# Designing a minibinder for a Deinococcus amidase

How can a small protein cover exposed hydrophobic side chains while satisfying the polar groups among them? That is the problem at this site on an N-acetylmuramoyl-L-alanine amidase family protein from Deinococcus, where leucine, valine, proline and aromatic rings lie beside amides and open loop backbone. Every structure and effect described here is computed, and none rests on a binding measurement.

Target sequence: MGAVVEKQVALDVSLRVRDLLRPAGVEVVMTRETDRELLPDKAADLQARAALGTPGTQLFLSIHVNAMPAASALRGYGVETWWNPNHPLSSAFAALLQTNVIAVTGAFSQGLKNNRALAVLRNSRIPAALIEIGYTSHPVDGLNLQNPNYLDRVALGIAQGVREALVTGVSASGVAGAGK

Starting binder, 69 residues: MKEKTEKQIEEVAKMYASLKSRRAKQFLLSLFSLYINGKIKNIKVYEDKENGEEVVEFKVGGKTFEMEF

Folding the sequences together gives this model.
């Protein structure tokens, strides 16, 4: 039950983000658009680029929902955004995601994390971040993650972060110093 | 704004002002929407004198939880 719920929430949020970004002129390619029991991870991956004039993908985002074992249920909570030093702009992208999600949701912020190499991030050639939007095992996060209105706010915060990154040049660019 | 909601806002504001820990304050605020909507009840804050940590106590589904900061 826990792993299936976590994958469903991550996919649900990623679809909401896509639906917010596409009408705003952001091209979104998703690696997963359906939830299937055959997928072992608890994440949904999203790639975004501006619709006009920019070749290739500009940002990589992974949306993750976590859980702790029952004995440690209260130890995992809040929102955190991970980056790796795969690209000089990844930490700035992570900060935009974290700041916007906290502002829109009021969730507890665990801040930015970079003390673990994550394959999905370290192998990216573009600015990349992974946002953990909460822990289904925590009583507070668990209530929020079951609430569609809360998931709308999470998705709005993420979409705002992505749009801000694209507008301010915190994204892959073919021009040196662009967005600096 | 309903009179009950105004009272709840005042209660949370007083609890917020009584806390010293930044993380405890932030955790308290993260409960606010759930408290207003009746999903979380019986919010209490206090200091655990033995370890100096601040505690945010709350109730979900009949169970009491405590977060230490």
């Amino acid at each position: 039950m826990g792993a299936v719920v976590e994958k469903q929430v991550a996919l649900d949020v990623s679809l909401r983000v896509r639906d917010l970004l596409r009408p705003a002129g952001v091209e979104v390619v998703m690696t997963r658009e359906t939830d299937r029991e055959l997928l072992p991870d608890k994440a949904a991956d999203l790639q975004a680029r501006a619709a006009l004039g920019t070749p290739g993908t500009q940002l990589f985002l992974s949306i993750h929902v976590n859980a702790m074992p029952a004995a440690s249920a209260l130890r995992g909570y809040g929102v955190e955004t991970w980056w790796n030093p795969n690209h000089p702009l990844s930490s700035a992208f992570a900060a935009l995601l974290q700041t916007n999600v906290i502002a829109v949701t009021g969730a507890f912020s665990q801040g930015l994390k970079n003390n673990r190499a994550l394959a999905v991030l370290r192998n990216s050639r573009i600015p990349a971040a992974l946002i953990e939007i909460g822990y289904t095992s925590h009583p507070v996060d668990g209530l929020n993650l079951q609430n569609p209105n809360y998931l709308d706010r999470v998705a709005l915060g993420i979409a705002q972060g992505v749009r801000e990154a694209l507008v301010t040049g915190v994204s892959a660019s073919g021009v040196a110093g662009a967005g600096k | 704004m309903k009179e009950k909601t105004e009272k709840q806002i005042e209660e949370v504001a007083k609890m917020y002002a009584s806390l010293k820990s930044r993380r405890a304050k932030q955790f308290l605020l993260s409960l606010f929407s759930l408290y207003i909507n009746g999903k979380i009840k019986n919010i209490k804050v206090y200091e655990d004198k033995e370890n100096g940590e601040e505690v945010v106590e709350f109730k979900v589904g009949g169970k009491t939880f405590e977060m230490e900061f």

The binder meets the target with helix 2, the following loop, and strands 2 and 3. All mutations are in the binder. Each mutant is made from, and compared with, the reference, meaning the best design so far.

## Helix 2 and the neighboring strands

What does Phe27Leu + Phe65Trp do to the starting design?

Prediction: Binding is computed to be much weaker. In helix 2, Phe27 lies against target Tyr77, Phe108, His138 and Val140, whereas leucine reaches only Phe108. On strand 3, tryptophan keeps the contacts of Phe65 with target Leu74 and Pro139. Binder Leu34 also loses target Val140. The missing ring at 27 is a plausible cause, though the mutations are not separated.

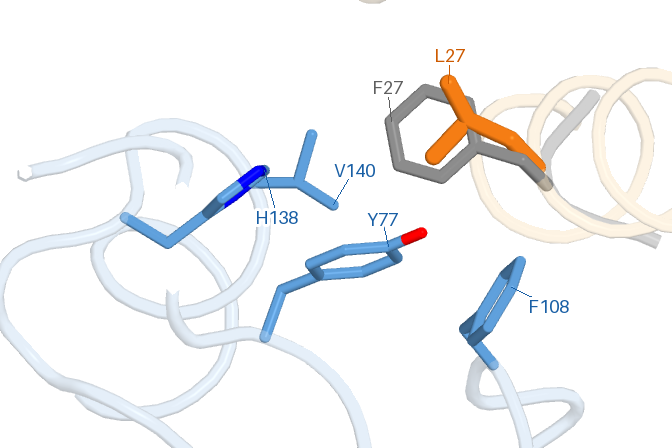
Phe27Leu beside target Tyr77, Phe108, His138 and Val140, with the old side chain gray, the new one orange and target residues blue. Throughout, dashed lines are the polar contacts of just the one model drawn; the text follows the consensus of the predictions, so the two can differ.

What follows from Leu34Asn, farther along helix 2?

Prediction: The calculation favors it, and it becomes the reference. Leucine rests against target Val140, Leu143 and Asn144. Asparagine keeps Leu143 and hydrogen-bonds to Asn144, suggesting that an amide suits this polar edge. Elsewhere, binder Lys39 gains target Leu143, while binder Phe27 loses Val140.

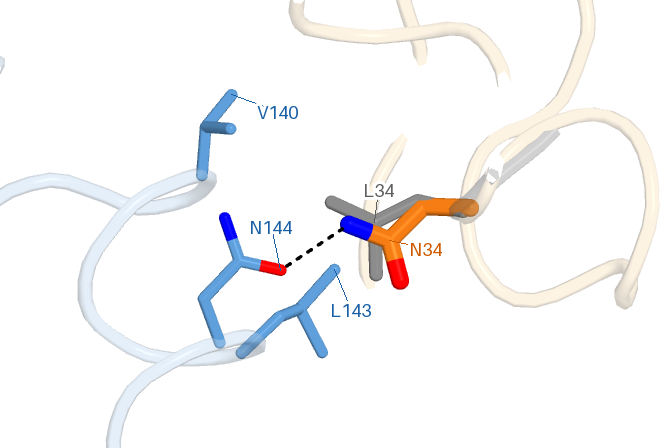
Leu34Asn with target Val140, Leu143 and Asn144.

How does Asn34Gly + Phe58Ala fare?

Prediction: The pair is predicted to be highly deleterious, with no reliable bound arrangement. Glycine removes the amide bonded to target Asn144 and tends to loosen helices. Alanine removes the strand 2 ring that covers target Pro139 and Val140. Either loss could be responsible.

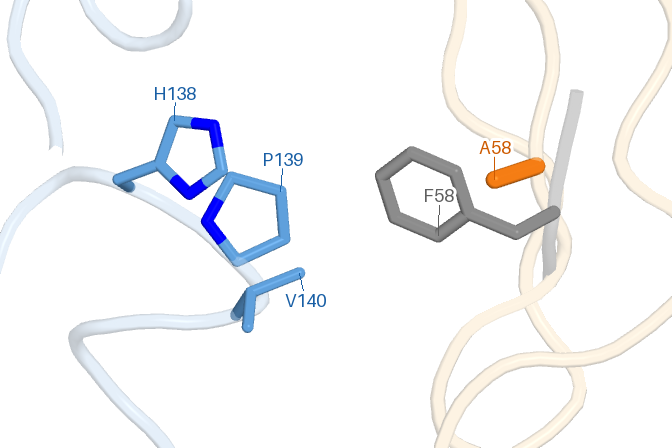
Phe58Ala with target His138, Pro139 and Val140.

What is the effect of Leu31Ile + Glu66Pro?

Prediction: Predicted binding is stronger, and both mutations join the reference. In helix 2, isoleucine contacts target Val140 as leucine does. On strand 3, proline, like glutamate, only grazes target Leu74. Binder Phe27 regains Val140, while binder Gln26 loses its packing against target Ser109. A subtle reseating may help, but neither mutation can be credited alone.

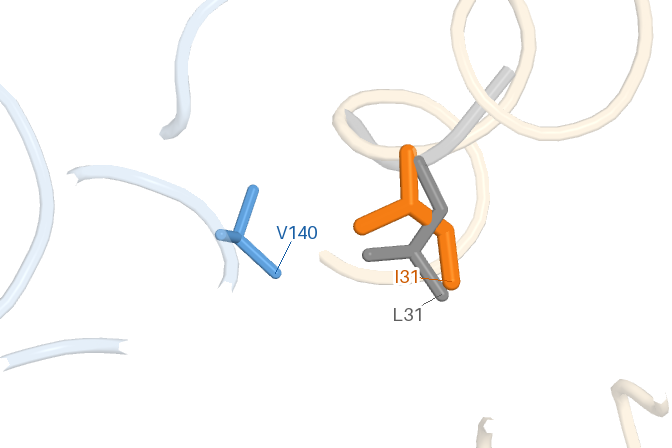
Leu31Ile with target Val140.

## Polar positions and strand 3

What happens with Gln26Asn + Ser30Glu, both in helix 2?

Prediction: This mutant is computed to be very unfavorable, and its placement on the target is uncertain. Gln26 lies on target Phe108 and hydrogen-bonds to the backbone of Ser109, which the shorter asparagine may not reach. Ser30 sits against target Ala107 and Phe108, where glutamate would bring bulk and charge to a nonpolar surface.

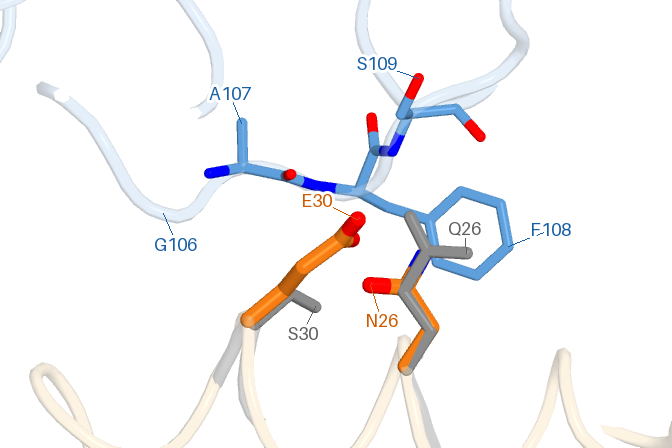
Gln26Asn + Ser30Glu laid onto the reference pose, with target Gly106, Ala107, Phe108 and Ser109.

And what of Gln26Thr + Phe65Lys?

Prediction: The calculation strongly disfavors the pair and finds no convincing pose. Threonine may be too short for glutamine's bond to the target Ser109 backbone. Lysine puts a charge in place of the ring covering target Leu74 and Pro139. Their separate costs are unknown.

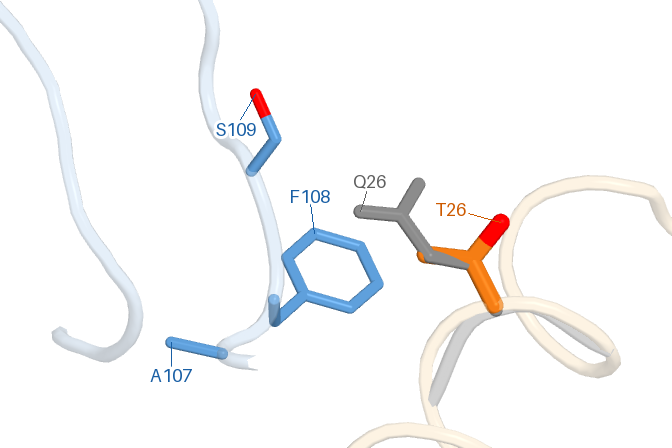
Gln26Thr laid onto the reference pose, with target Ala107, Phe108 and Ser109.

How does the interface respond to Asn34Asp + Phe69Met?

Prediction: Predicted binding is far weaker, with no dependable model of the complex. Aspartate matches asparagine in size but is charged and cannot donate a side-chain hydrogen bond, which may upset the pairing with target Asn144. Phe69, ending strand 3, only brushes target Tyr77 and Phe108, although its replacement could also affect the binder's fold.

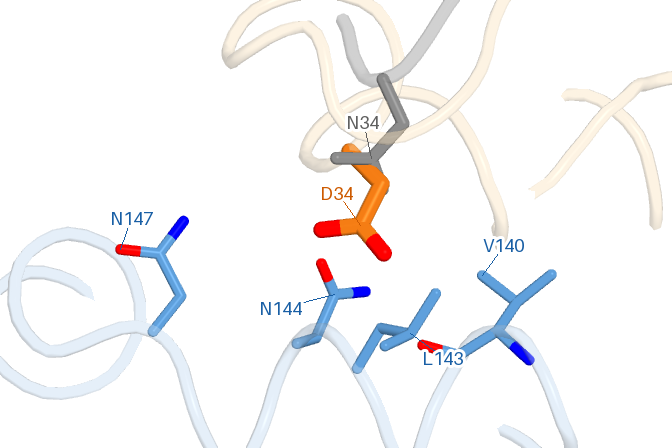
Asn34Asp with target Val140, Leu143, Asn144 and Asn147.

What comes of exchanging residue types in Phe27Met + Met67Phe?

Prediction: The exchange is predicted to be severely deleterious, and no trustworthy pose emerges. Position 27 gives up the flat ring lying among target Tyr77, Phe108, His138 and Val140. On strand 3, a rigid ring replaces the flexible chain fitted against target Leu74, Tyr77 and His138. Keeping the overall hydrophobic content evidently does not preserve the fit.

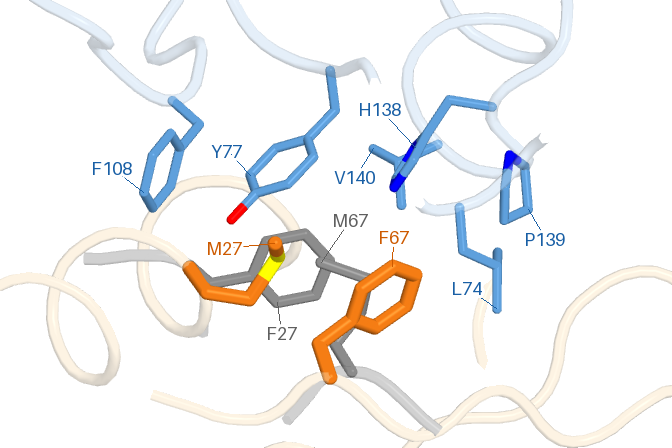
Phe27Met + Met67Phe with target Leu74, Tyr77, Phe108, His138, Pro139 and Val140.

## The helices and the interface rim

What does Glu6Lys + Phe32Leu change?

Prediction: The pair is computed to be favorable and is carried into the reference. Neither position 6 in helix 1 nor position 32 in helix 2 contacts the target consistently, before or after. The contacts therefore do not explain the gain, which might arise from the binder's own packing or charge.

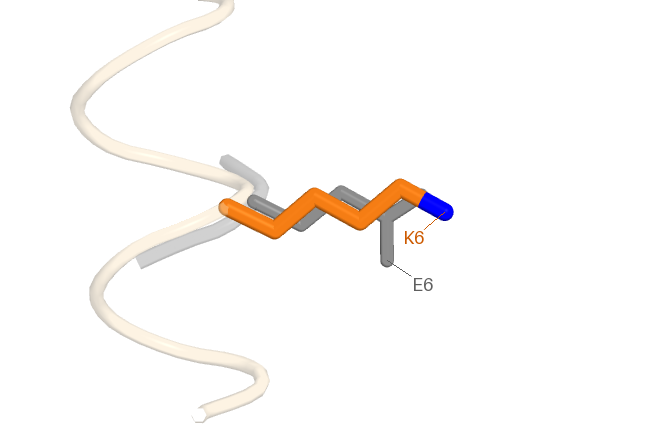
Glu6Lys, with no target residue close enough to be drawn.

Where does Ser30Thr + Ile40Ala lead?

Prediction: Predicted binding is weaker. Threonine keeps target Phe108 but loses Ala107, and alanine in the loop gives up isoleucine's contact with target Leu143. Binder Asn34 picks up Leu143, while binder Ile31 loses target Val140. Branching at 30 may shift the helix, or the smaller loop residue may leave a gap.

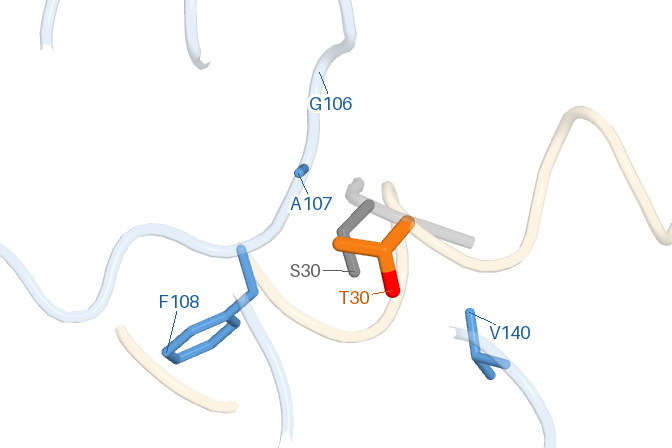
Ser30Thr with target Gly106, Ala107, Phe108 and Val140.

What is the result of Arg23Lys in helix 2?

Prediction: It is predicted to be neutral, and the reference keeps arginine. Arg23 hydrogen-bonds to target Tyr77 and Gln110 and leans on Phe108. Lysine retains only the Phe108 contact. The bonds apparently add little, perhaps because water can replace them.

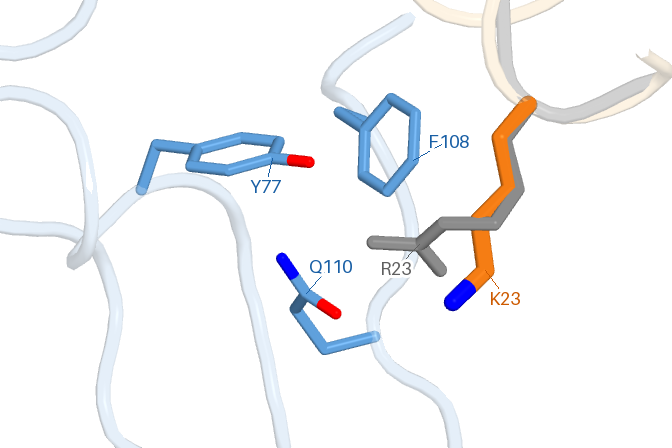
Arg23Lys with target Tyr77, Phe108 and Gln110.

## The strand face and its helix partners

How does Val60Tyr, on strand 2, compare?

Prediction: The calculation disfavors it by a wide margin. Valine nestles against target Pro139 and Leu143, but tyrosine holds only Leu143. Binder Asn34 gains Leu143, while binder Gln26 loses its bond to the target Ser109 backbone. The ring probably fits poorly enough to disturb distant contacts.

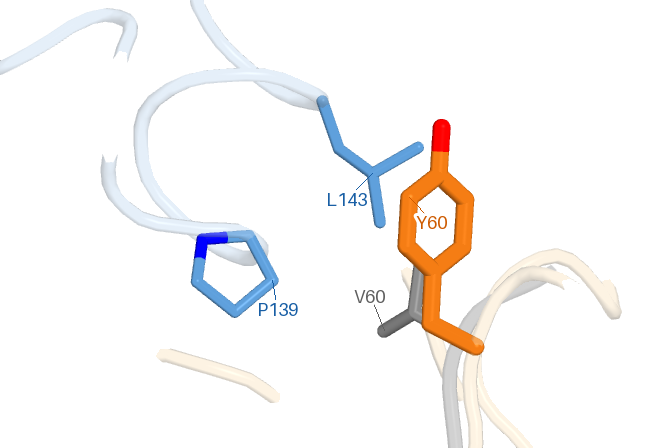
Val60Tyr with target Pro139 and Leu143.

What about the combination Ile31Val + Val60Tyr?

Prediction: Predicted binding is again much weaker. Val31 preserves isoleucine's contact with target Val140, although binder Phe27 loses that residue. Tyr60 keeps target Leu143 and misses Pro139. Since tyrosine alone is so costly, this says little about valine at 31.

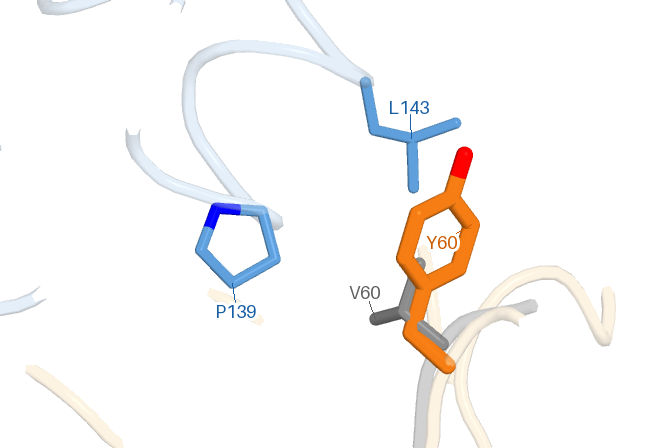
Val60Tyr with target Pro139 and Leu143.

What does Met67Phe do by itself?

Prediction: It is computed to be strongly unfavorable. Of methionine's partners, target Leu74, Tyr77 and His138, the ring keeps only Tyr77. Binder Phe27 also loses Tyr77, and binder Val60 loses target Pro139. Methionine's flexibility seems to matter here. This mutation could account for the Phe27Met + Met67Phe result, leaving methionine at 27 unresolved.

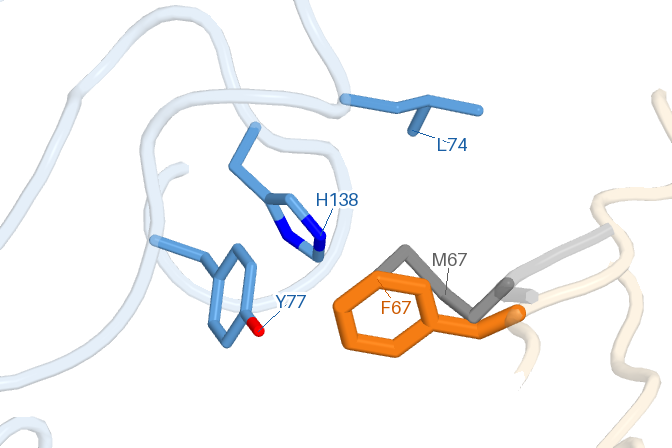
Met67Phe with target Leu74, Tyr77 and His138.

How is Gln26Tyr + Val60Ala judged?

Prediction: The pair is predicted to be deleterious. Tyrosine stays on target Phe108 but loses Ser109, including the backbone hydrogen bond. Alanine scarcely reaches target Pro139 and Leu143, which valine covers. Both losses may contribute.

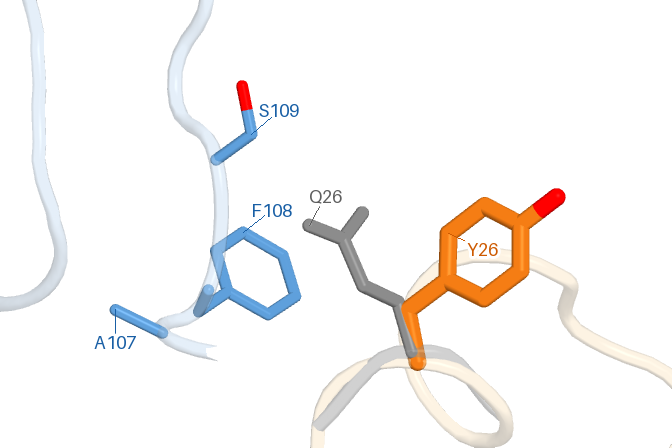
Gln26Tyr with target Ala107, Phe108 and Ser109.

What happens in Ser30Trp + Phe65Ile?

Prediction: Modelled binding is far weaker. Tryptophan keeps serine's partners, target Ala107 and Phe108, and adds Tyr77, His138, Val140 and Asp141. Isoleucine retains target Leu74 and Pro139. However, binder Phe27 loses target Val140, binder Phe58 loses Pro139, and binder Ile40 moves from Leu143 to Val140. The large ring may gain its contacts by displacing its neighbors, though isoleucine could share the cost.

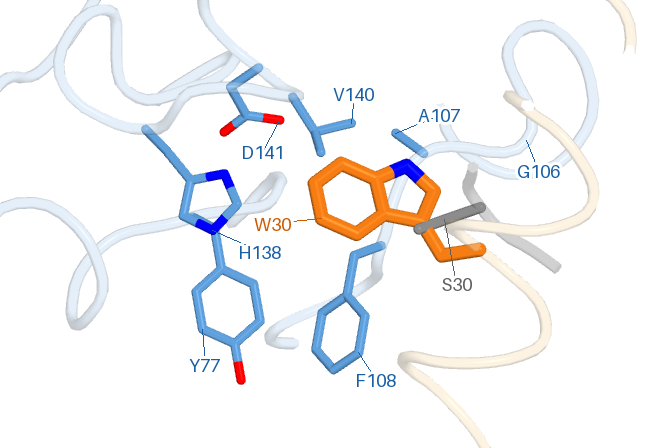
Ser30Trp with target Tyr77, Gly106, Ala107, Phe108, His138, Val140 and Asp141.

What is the outcome of Lys39Gln + Phe58Glu?

Prediction: The calculation heavily disfavors this mutant and cannot place it with confidence. Glutamine shortens the loop side chain that lies along target Leu143. Glutamate replaces the ring over target Pro139 and Val140 with a charge that would be costly to bury. The latter looks the likelier cause, but is not tested alone.

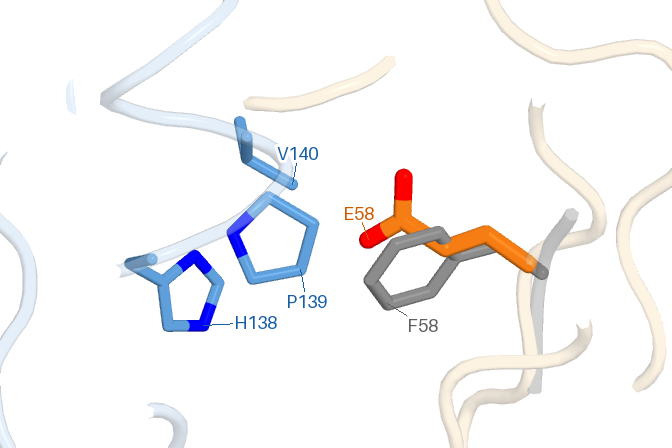
Phe58Glu laid onto the reference pose, with target His138, Pro139 and Val140.

## The whole interface

The best design overall carries Glu6Lys + Leu31Ile + Phe32Leu + Leu34Asn + Glu66Pro. Its predicted binding is much stronger than that of the start, and its interface is modelled with confidence.

Final sequence: MKEKTKKQIEEVAKMYASLKSRRAKQFLLSILSNYINGKIKNIKVYEDKENGEEVVEFKVGGKTFPMEF

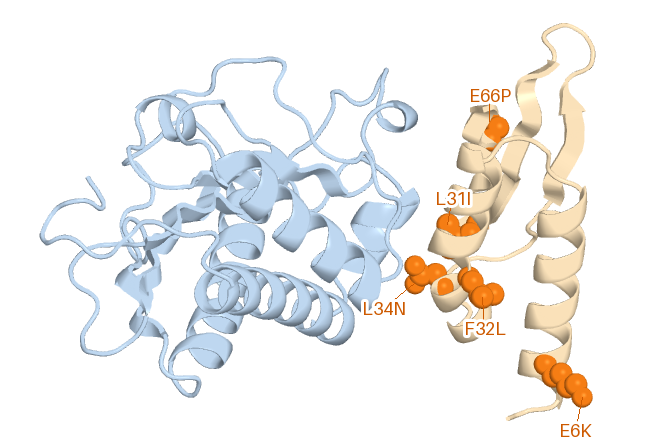
The final complex, with the target pale blue, the binder pale orange and side chains that differ from the start as orange spheres.

The predictions favor a closely fitted hydrophobic center. Binder Phe27 spans target Tyr77, Phe108, His138 and Val140, with flexible Met67 against Leu74, Tyr77 and His138. Binder Phe58, compact Val60 and Phe65 surround target Pro139, while binder Ile31 and Ile40 cover Val140 and Leu143, respectively. The evidence is most direct at 60 and 67, where single mutations are tested.

At the edges, the predictions favor neutral amides: binder Asn34 for target Asn144 and, less certainly, Gln26 for the Ser109 backbone. Small serine appears to suit position 30, and position 23 accepts arginine or lysine. They argue against tyrosine at 60 and phenylalanine at 67 and, on the evidence of paired mutations, against removing the rings at 27 and 58, enlarging 30, or placing charge at 30, 34, 58 or 65.